# Nanobody replacements against L-rhamnose mutarotase

The starting design is a nanobody (VHH) modelled against a helical stretch and the adjoining loops of L-rhamnose mutarotase from Shouchella clausii. Every structure and binding effect described here is computed, not measured.

Target sequence: MIRKATVMKVYKDKYDDYKQRHDKLWPEMAEMLKAHGVHHYSIFLLEETGQLFAYLLVEDEDSFSEVAKTEICQKWWAYMAPLMETNDDLSPVSHDLKEVFYLA

Starting nanobody: QVQLVESGGGMVQPGGSLRLSCAASGFKLKFTIMSWVRRAPGKGPEWVSTIDAVFDEIYYADSVKGRFTISRDNAKNTLYLQMNSLKPEDTALYYCARSKAPDEDTRKFDYWGQGTQVTVSS

Modelled complex:
Amino acid sequence: MIRKATVMKVYKDKYDDYKQRHDKLWPEMAEMLKAHGVHHYSIFLLEETGQLFAYLLVEDEDSFSEVAKTEICQKWWAYMAPLMETNDDLSPVSHDLKEVFYLA
Amino acid sequence: QVQLVESGGGMVQPGGSLRLSCAASGFKLKFTIMSWVRRAPGKGPEWVSTIDAVFDEIYYADSVKGRFTISRDNAKNTLYLQMNSLKPEDTALYYCARSKAPDEDTRKFDYWGQGTQVTVSS
């Protein structure tokens, strides 16, 4: 599987709400991620900066690229948008991280 | 590019009706929170109505409840405001605007149209 990591940003006064919404992740959103080959999806918050570090395993890059096109993903983005920095289409502002070390 | 273009304004007598349209491009209304805001002569912006397409929730200012109806057509990517029982105090420049949350605070809206004038006078 392919390891992926990204960084996003949540607003300082929204940390608890961000966690609470993910704790109650919509079942359809979870099912969509699994159907697209997403595994071991973790998001870590650096409280000093509001940075959210996402880490996930992906079975297939082509299938993963279709996640953003699903209606459920776009609805989830709109739901989360008040809490975090977003692009004009309400997707999270996100930066891919380069892997610099791996120990199996 | 995000763009919002209002139309359908005009002059109408008290008690009359108008329907405003807001054509959106650069994003899908289907997944957004949209508002109507008006600006009467010599006044600041006044929030009128919001439609939250994520949760299918609709909100109105007390001054327009029962007279105005916000709606959208997702296929045409167009927002509407049906205005009935119009009063002289409804005279204003009407804008559509987008926000990331349902909020009455117009300073939190990220995109605005240019507005369409509504004039209610006998």

Numbering runs sequentially along each chain and follows no antibody scheme.

CDR1 and CDR2 cover the helical stretch. Binder K30 forms a salt bridge with target E71, and binder F31 lies against target E71, Q74 and K75. Binder V54 rests on target K75, A78 and Y79, sharing that tyrosine with binder F55.

CDR3 reaches toward the loops. Binder K100 hydrogen-bonds to target Y11, T86 and the M84 backbone while lying across A81 and P82, and binder A101 also meets that proline. Target D88 is held by binder R98 and Y111, with framework V2 alongside.

Each round modifies the best design so far, called the reference.

## Round 1: K28->T, F31->H, A101->M

Binder K28 only grazes target Q74, while F31 covers target E71, Q74 and K75, and A101 sits on target P82. With threonine, histidine and methionine in their places, the design ranks worse and is set aside.

The variant has no reliable placement on the target. A smaller, more polar ring at position 31 may cover the helix less well, but the replacements cannot be judged separately.

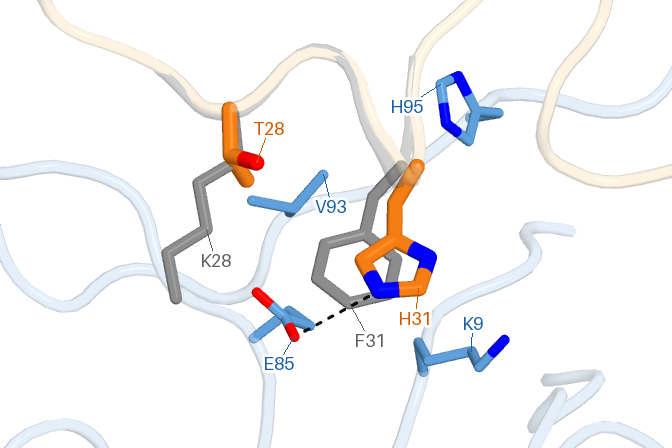
F31->H and K28->T near target K9, E85, V93 and H95, with the old binder overlaid on the new pose, old side chains in gray, new ones in orange and target residues in blue. These views use one predicted model apiece and draw its polar contacts as dashes; only those that persist from model to model count as bonds in the text.

## Round 2: T32->F, K100->I

Hydrophobic side chains replace binder T32, which brushes target L90, and binder K100, which bonds to target Y11, T86 and the M84 backbone. The pair is predicted to be harmful, so the starting design remains the reference.

The new pose is too uncertain to read. Isoleucine has neither the reach nor the amino group of lysine, which is a plausible cause, although the added bulk at position 32 could contribute.

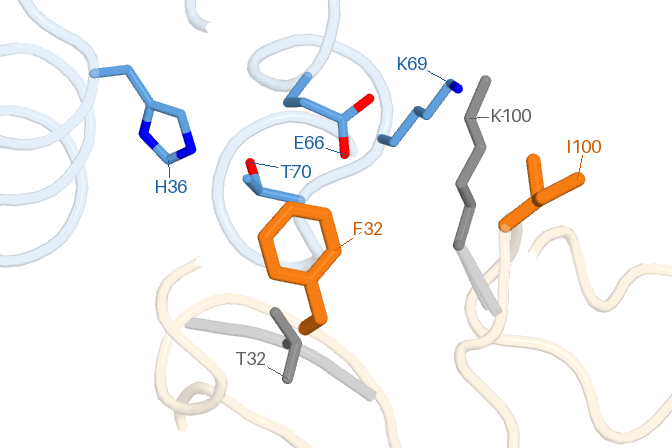
K100->I and T32->F, with the old binder overlaid on the new pose, near target H36, E66, K69 and T70.

## Round 3: R98->V, K100->N

Two long, basic CDR3 side chains are shortened: R98, which hydrogen-bonds to the target D88 backbone, and K100, which reaches target Y11, M84 and T86. The result ranks worse, and neither replacement is kept.

The new contacts are unknown. Valine cannot donate a side-chain hydrogen bond, and asparagine may be too short to reach lysine's partners, so either could be responsible.

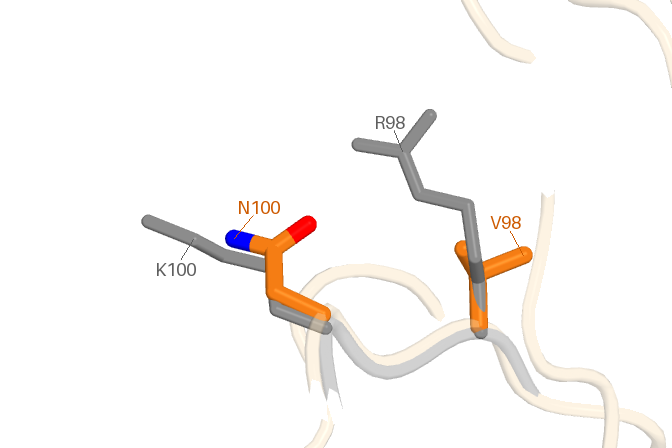
K100->N and R98->V, with the old binder overlaid on the new pose and no target residue near enough to draw.

## Round 4: L29->I, V54->I

Isoleucine replaces both binder L29, which has no stable target contact, and binder V54, which rests on target K75, A78 and Y79. This design ranks better and becomes the reference.

Binder I54 meets the same target residues, and I29 stays out of the interface. The extra carbon at position 54 may fill the space beside target A78 and Y79 more snugly, though I29 could instead help by shaping CDR1.

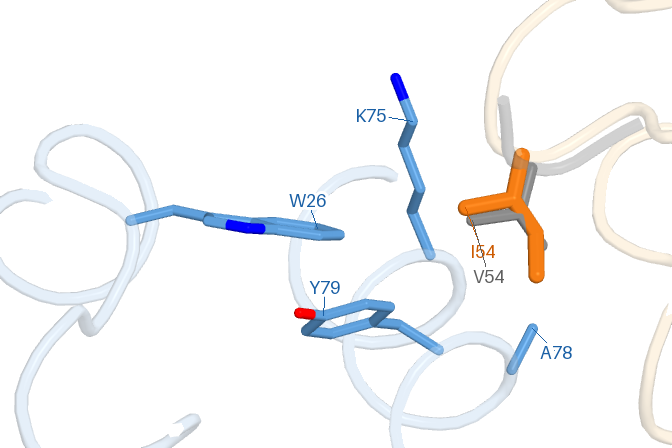
V54->I beside target W26, K75, A78 and Y79.

## Round 5: F31->Y

A single hydroxyl is added to binder F31, the ring lying against target E71, Q74 and K75. The replacement is predicted to be harmful, and phenylalanine stays.

Y31 still touches target E71 and Q74 but loses K75. Elsewhere, binder K100 gains packing against target T86, as does binder Y111 against target D88, without making up the difference. This spot on the helix seems to prefer a nonpolar ring, perhaps because the carbon stems of its polar residues form the contact surface.

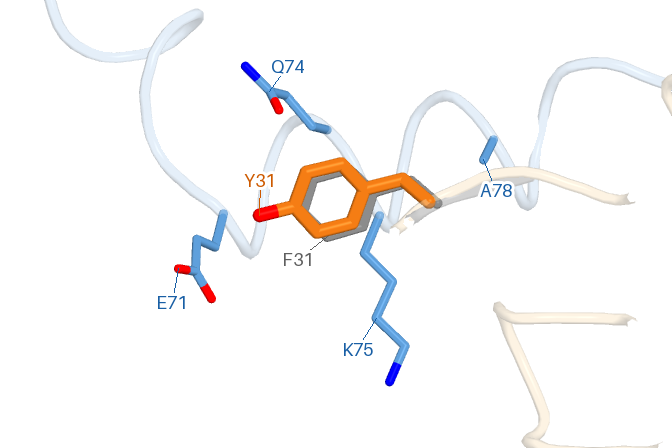
F31->Y beside target E71, Q74, K75 and A78.

## Round 6: K100->F, Y111->H

Binder K100, bonded to target Y11, M84 and T86, becomes phenylalanine, and binder Y111, hydrogen-bonded to target D88, becomes histidine. The variant ranks far worse and is dropped.

No dependable pose emerges. Phenylalanine cannot supply lysine's hydrogen bonds, and histidine is shorter than tyrosine, so the hold on the target loops may suffer at both positions.

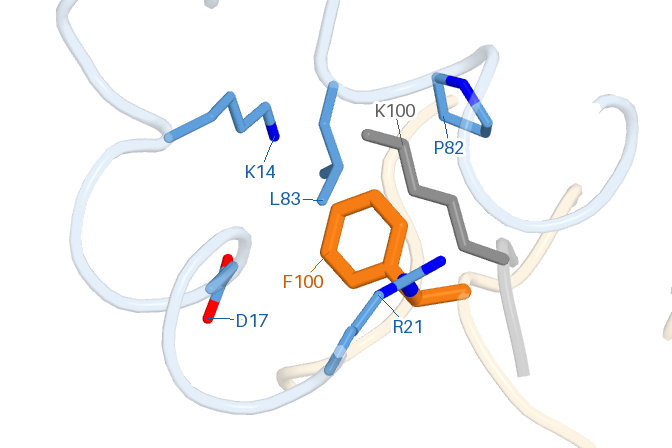
K100->F, with the old binder overlaid on the new pose, near target K14, D17, R21, P82 and L83.

## Round 7: F31->Y, A101->M

Tyrosine again replaces binder F31 over target E71, Q74 and K75, now with methionine replacing binder A101 on target P82. Together they are predicted to be very harmful, and the reference stands.

The model cannot place this binder with confidence. Since F31->Y alone costs less, methionine probably adds to the harm, at least in this pairing, but there are no trustworthy contacts to show how.

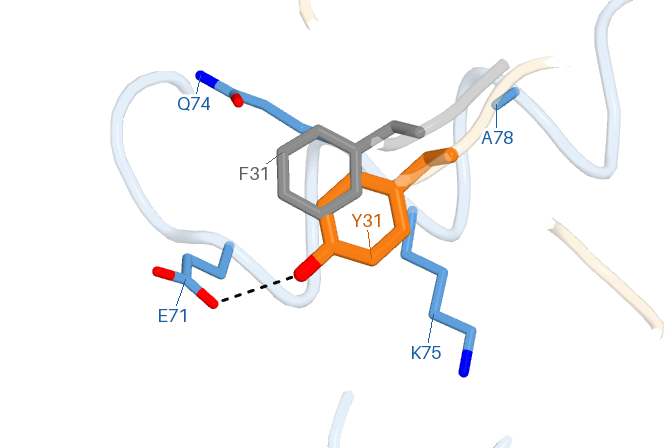
F31->Y with target E71, Q74, K75 and A78.

## Round 8: T32->I, D110->G

Binder T32 makes only glancing contact with target L90, and binder D110 has no consistent target partner. Changing them to isoleucine and glycine gives a design that ranks far worse, so both are discarded.

The pose is uncertain, and the old contacts do not explain so large a loss. Glycine might loosen CDR3 next to binder Y111, or isoleucine might crowd position 32.

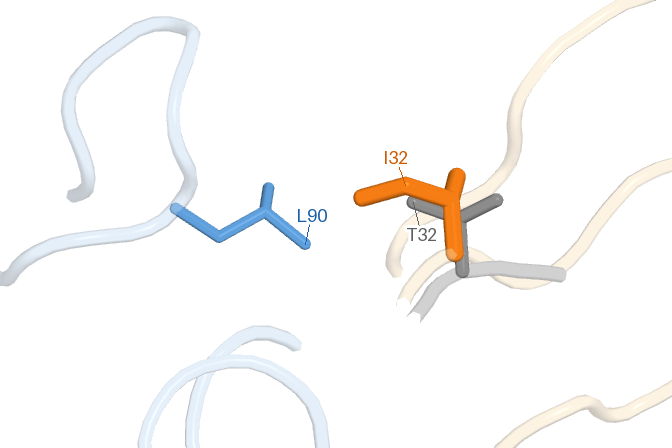
T32->I beside target L90.

## Round 9: K30->H, K100->M

Histidine replaces binder K30, the salt-bridge partner of target E71, and methionine replaces binder K100, the hydrogen-bond donor to target Y11, M84 and T86. The predicted harm is large, and both lysines are retained.

There is no reliable pose to inspect. Methionine approximates lysine's length and flexibility but lacks its charged tip, which suggests that shape alone is insufficient at position 100. Loss of the salt bridge could also account for the result.

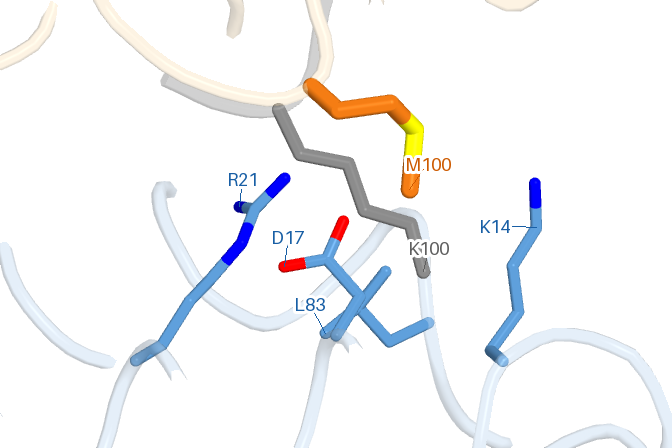
K100->M, with the old binder overlaid on the new pose, near target K14, D17, R21 and L83.

## Round 10: A53->S

Binder A53, a CDR2 residue without lasting target contact, gains a hydroxyl. The design ranks worse, leaving the reference unchanged.

S53 brushes target K75, and binder I54 picks up target W26. Across the interface, however, binder K100 loses its hydrogen bonds to target Y11 and the M84 backbone, and binder A101 leaves target P82. In this sequence, serine may tilt the nanobody toward CDR2 at the expense of CDR3.

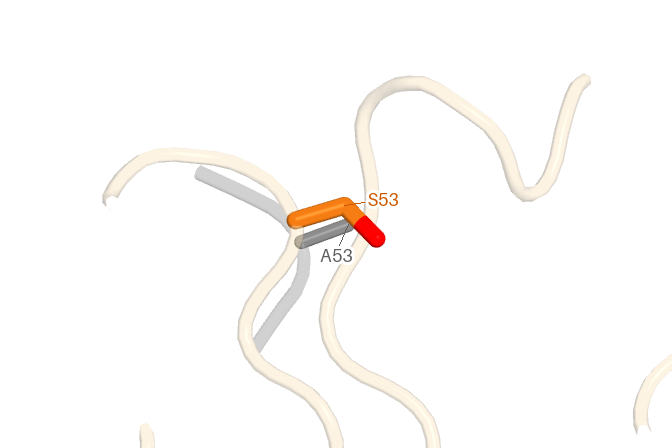
A53->S, with no target residue near enough to draw.

## Round 11: A101->E, D103->S

Binder A101, resting on target P82, becomes glutamate, while binder D103, with no regular target contact, becomes serine. The pair is predicted to be slightly helpful and enters the reference.

E101 keeps the contact with target P82, probably through its carbon stem, and S103 finds no stable partner. A negative charge has in effect moved along CDR3, but no new salt bridge to the target appears. The contacts leave the small gain unexplained.

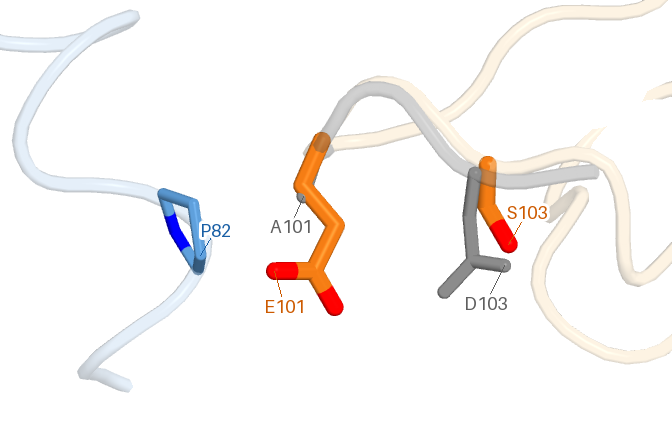
A101->E and D103->S with target P82.

## Round 12: K30->Y, I54->Y

Tyrosines replace binder K30, paired with target E71, and binder I54, which in this reference lies on target A78 and Y79. This variant ranks far worse and is not carried forward.

Its placement is unresolved. Tyrosine cannot form the salt bridge, and its ring may be too large for a site that accommodates valine or isoleucine. Either effect could dominate.

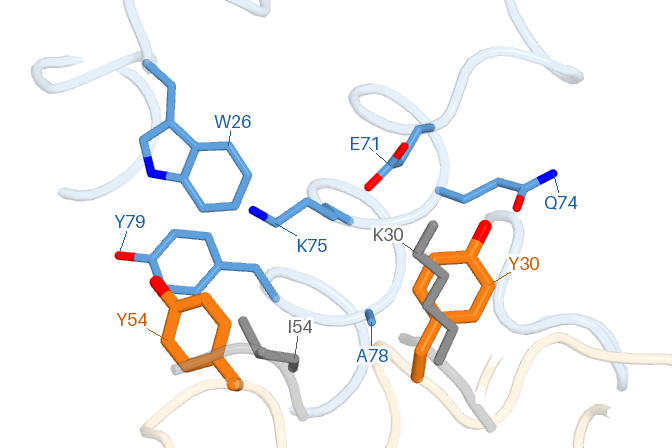
I54->Y and K30->Y with target W26, E71, Q74, K75, A78 and Y79.

## Round 13: K28->P, T32->A

Binder K28, which now hydrogen-bonds to target Q74, becomes proline, and binder T32, at the edge of target L90, becomes alanine. The combination is predicted to be harmless, ranking about level with the reference, and is not adopted.

P28 only skims target Q74, and A32 has no persistent contact. Binder K100 gains a hydrogen bond to the target A81 backbone and packing against target L90, which may offset the lost bond.

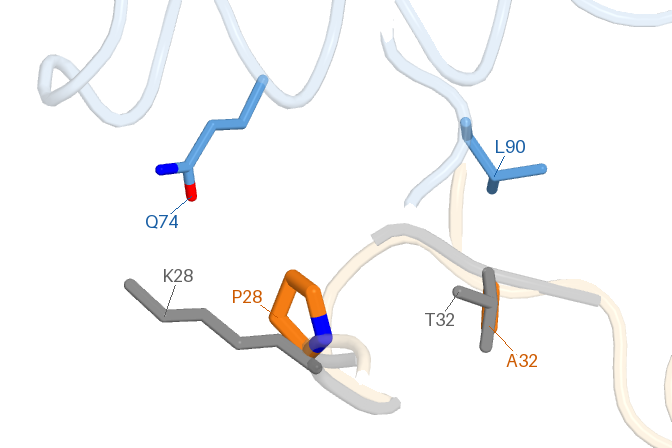
K28->P and T32->A with target Q74 and L90.

## Round 14: T32->A, A53->S, F109->Y

Binder T32, lightly touching target L90, is trimmed to alanine, and hydroxyls are added to binder A53 and F109, neither of which steadily contacts the target. The design ranks slightly better, and all three replacements are carried forward.

None of the new side chains holds a target contact, so any benefit is probably indirect, perhaps through loop shape. A53->S ranks worse alone in round 10, so either its effect depends on the surrounding sequence or its companions outweigh it.

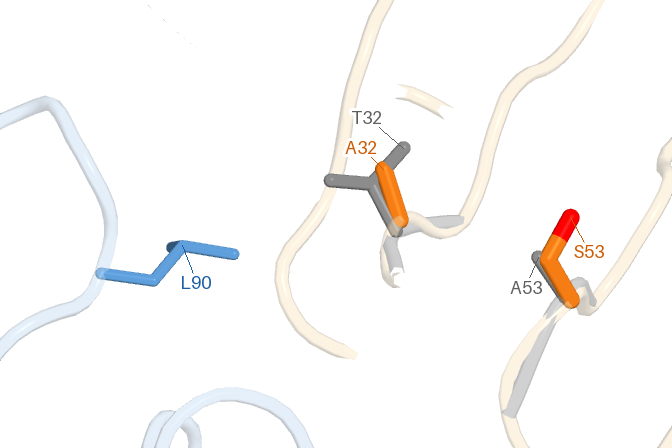
T32->A and A53->S with target L90.

## Round 15: I33->V

Binder I33, in CDR1 and without a stable target partner, is shortened by one carbon. The replacement is predicted to be slightly helpful and is kept.

V33 likewise stays out of the interface, so the contacts offer no explanation. A smaller side chain may let the neighboring loops settle more comfortably.

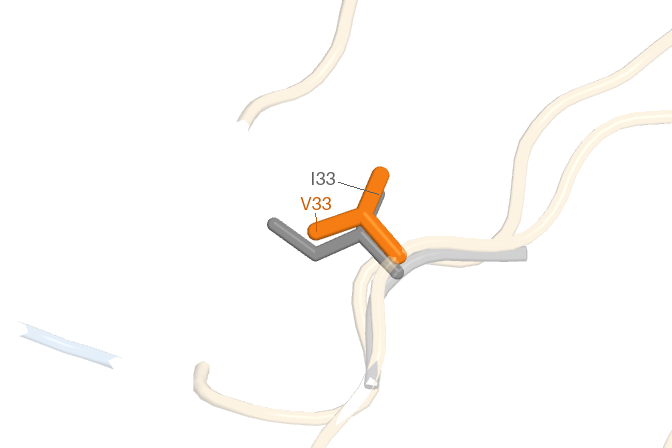
I33->V, with no target residue near enough to draw.

## Final design

The best design overall comes from round 15 and carries L29->I, T32->A, I33->V, A53->S, V54->I, A101->E, D103->S and F109->Y. It ranks far better than the start, and its predicted interface is moderately confident.

Final nanobody: QVQLVESGGGMVQPGGSLRLSCAASGFKIKFAVMSWVRRAPGKGPEWVSTIDSIFDEIYYADSVKGRFTISRDNAKNTLYLQMNSLKPEDTALYYCARSKEPSEDTRKYDYWGQGTQVTVSS

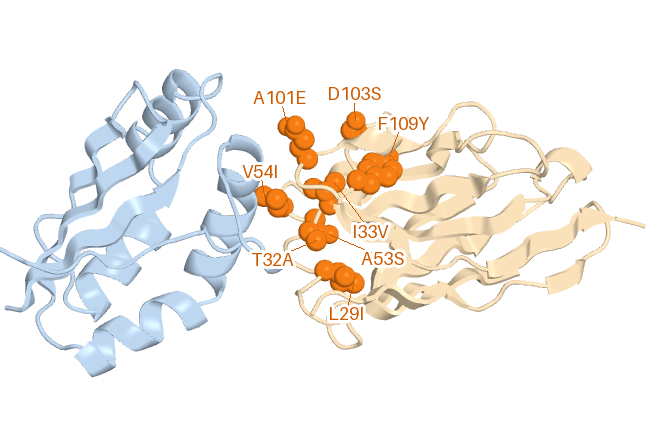
The whole final complex, with the target in pale blue, the binder in pale orange and side chains that differ from the start as orange spheres.

## What the target wants from a binder

At the target loops, the predictions favor long hydrogen-bond donors. Binder K100 bonds to target Y11, T86 and the backbones of A81 and M84, while binder R98 and Y111 bond to target D88 and binder V2 rests against it. Every variant lacking K100 ranks lower, although none changes it alone. Binder position 101 accepts alanine or glutamate against target P82.

Along the helix, the predictions favor a positive charge at binder position 30 for target E71, phenylalanine at 31, a medium aliphatic side chain such as isoleucine at 54 over target A78 and Y79, and the retained F55 ring beside it. The bond from binder K28 to target Q74 appears dispensable.

The clearest replacement to avoid is F31->Y, which is predicted to be harmful on its own. Combined replacements also argue against removing binder K30, R98, K100 or Y111, and against larger side chains at 32, tyrosine at 54, methionine at 101 or glycine at 110. Serine at 53 calls for caution, since it ranks worse alone. Overall, the predictions favor keeping the charged and aromatic contacts intact and making small adjustments around them.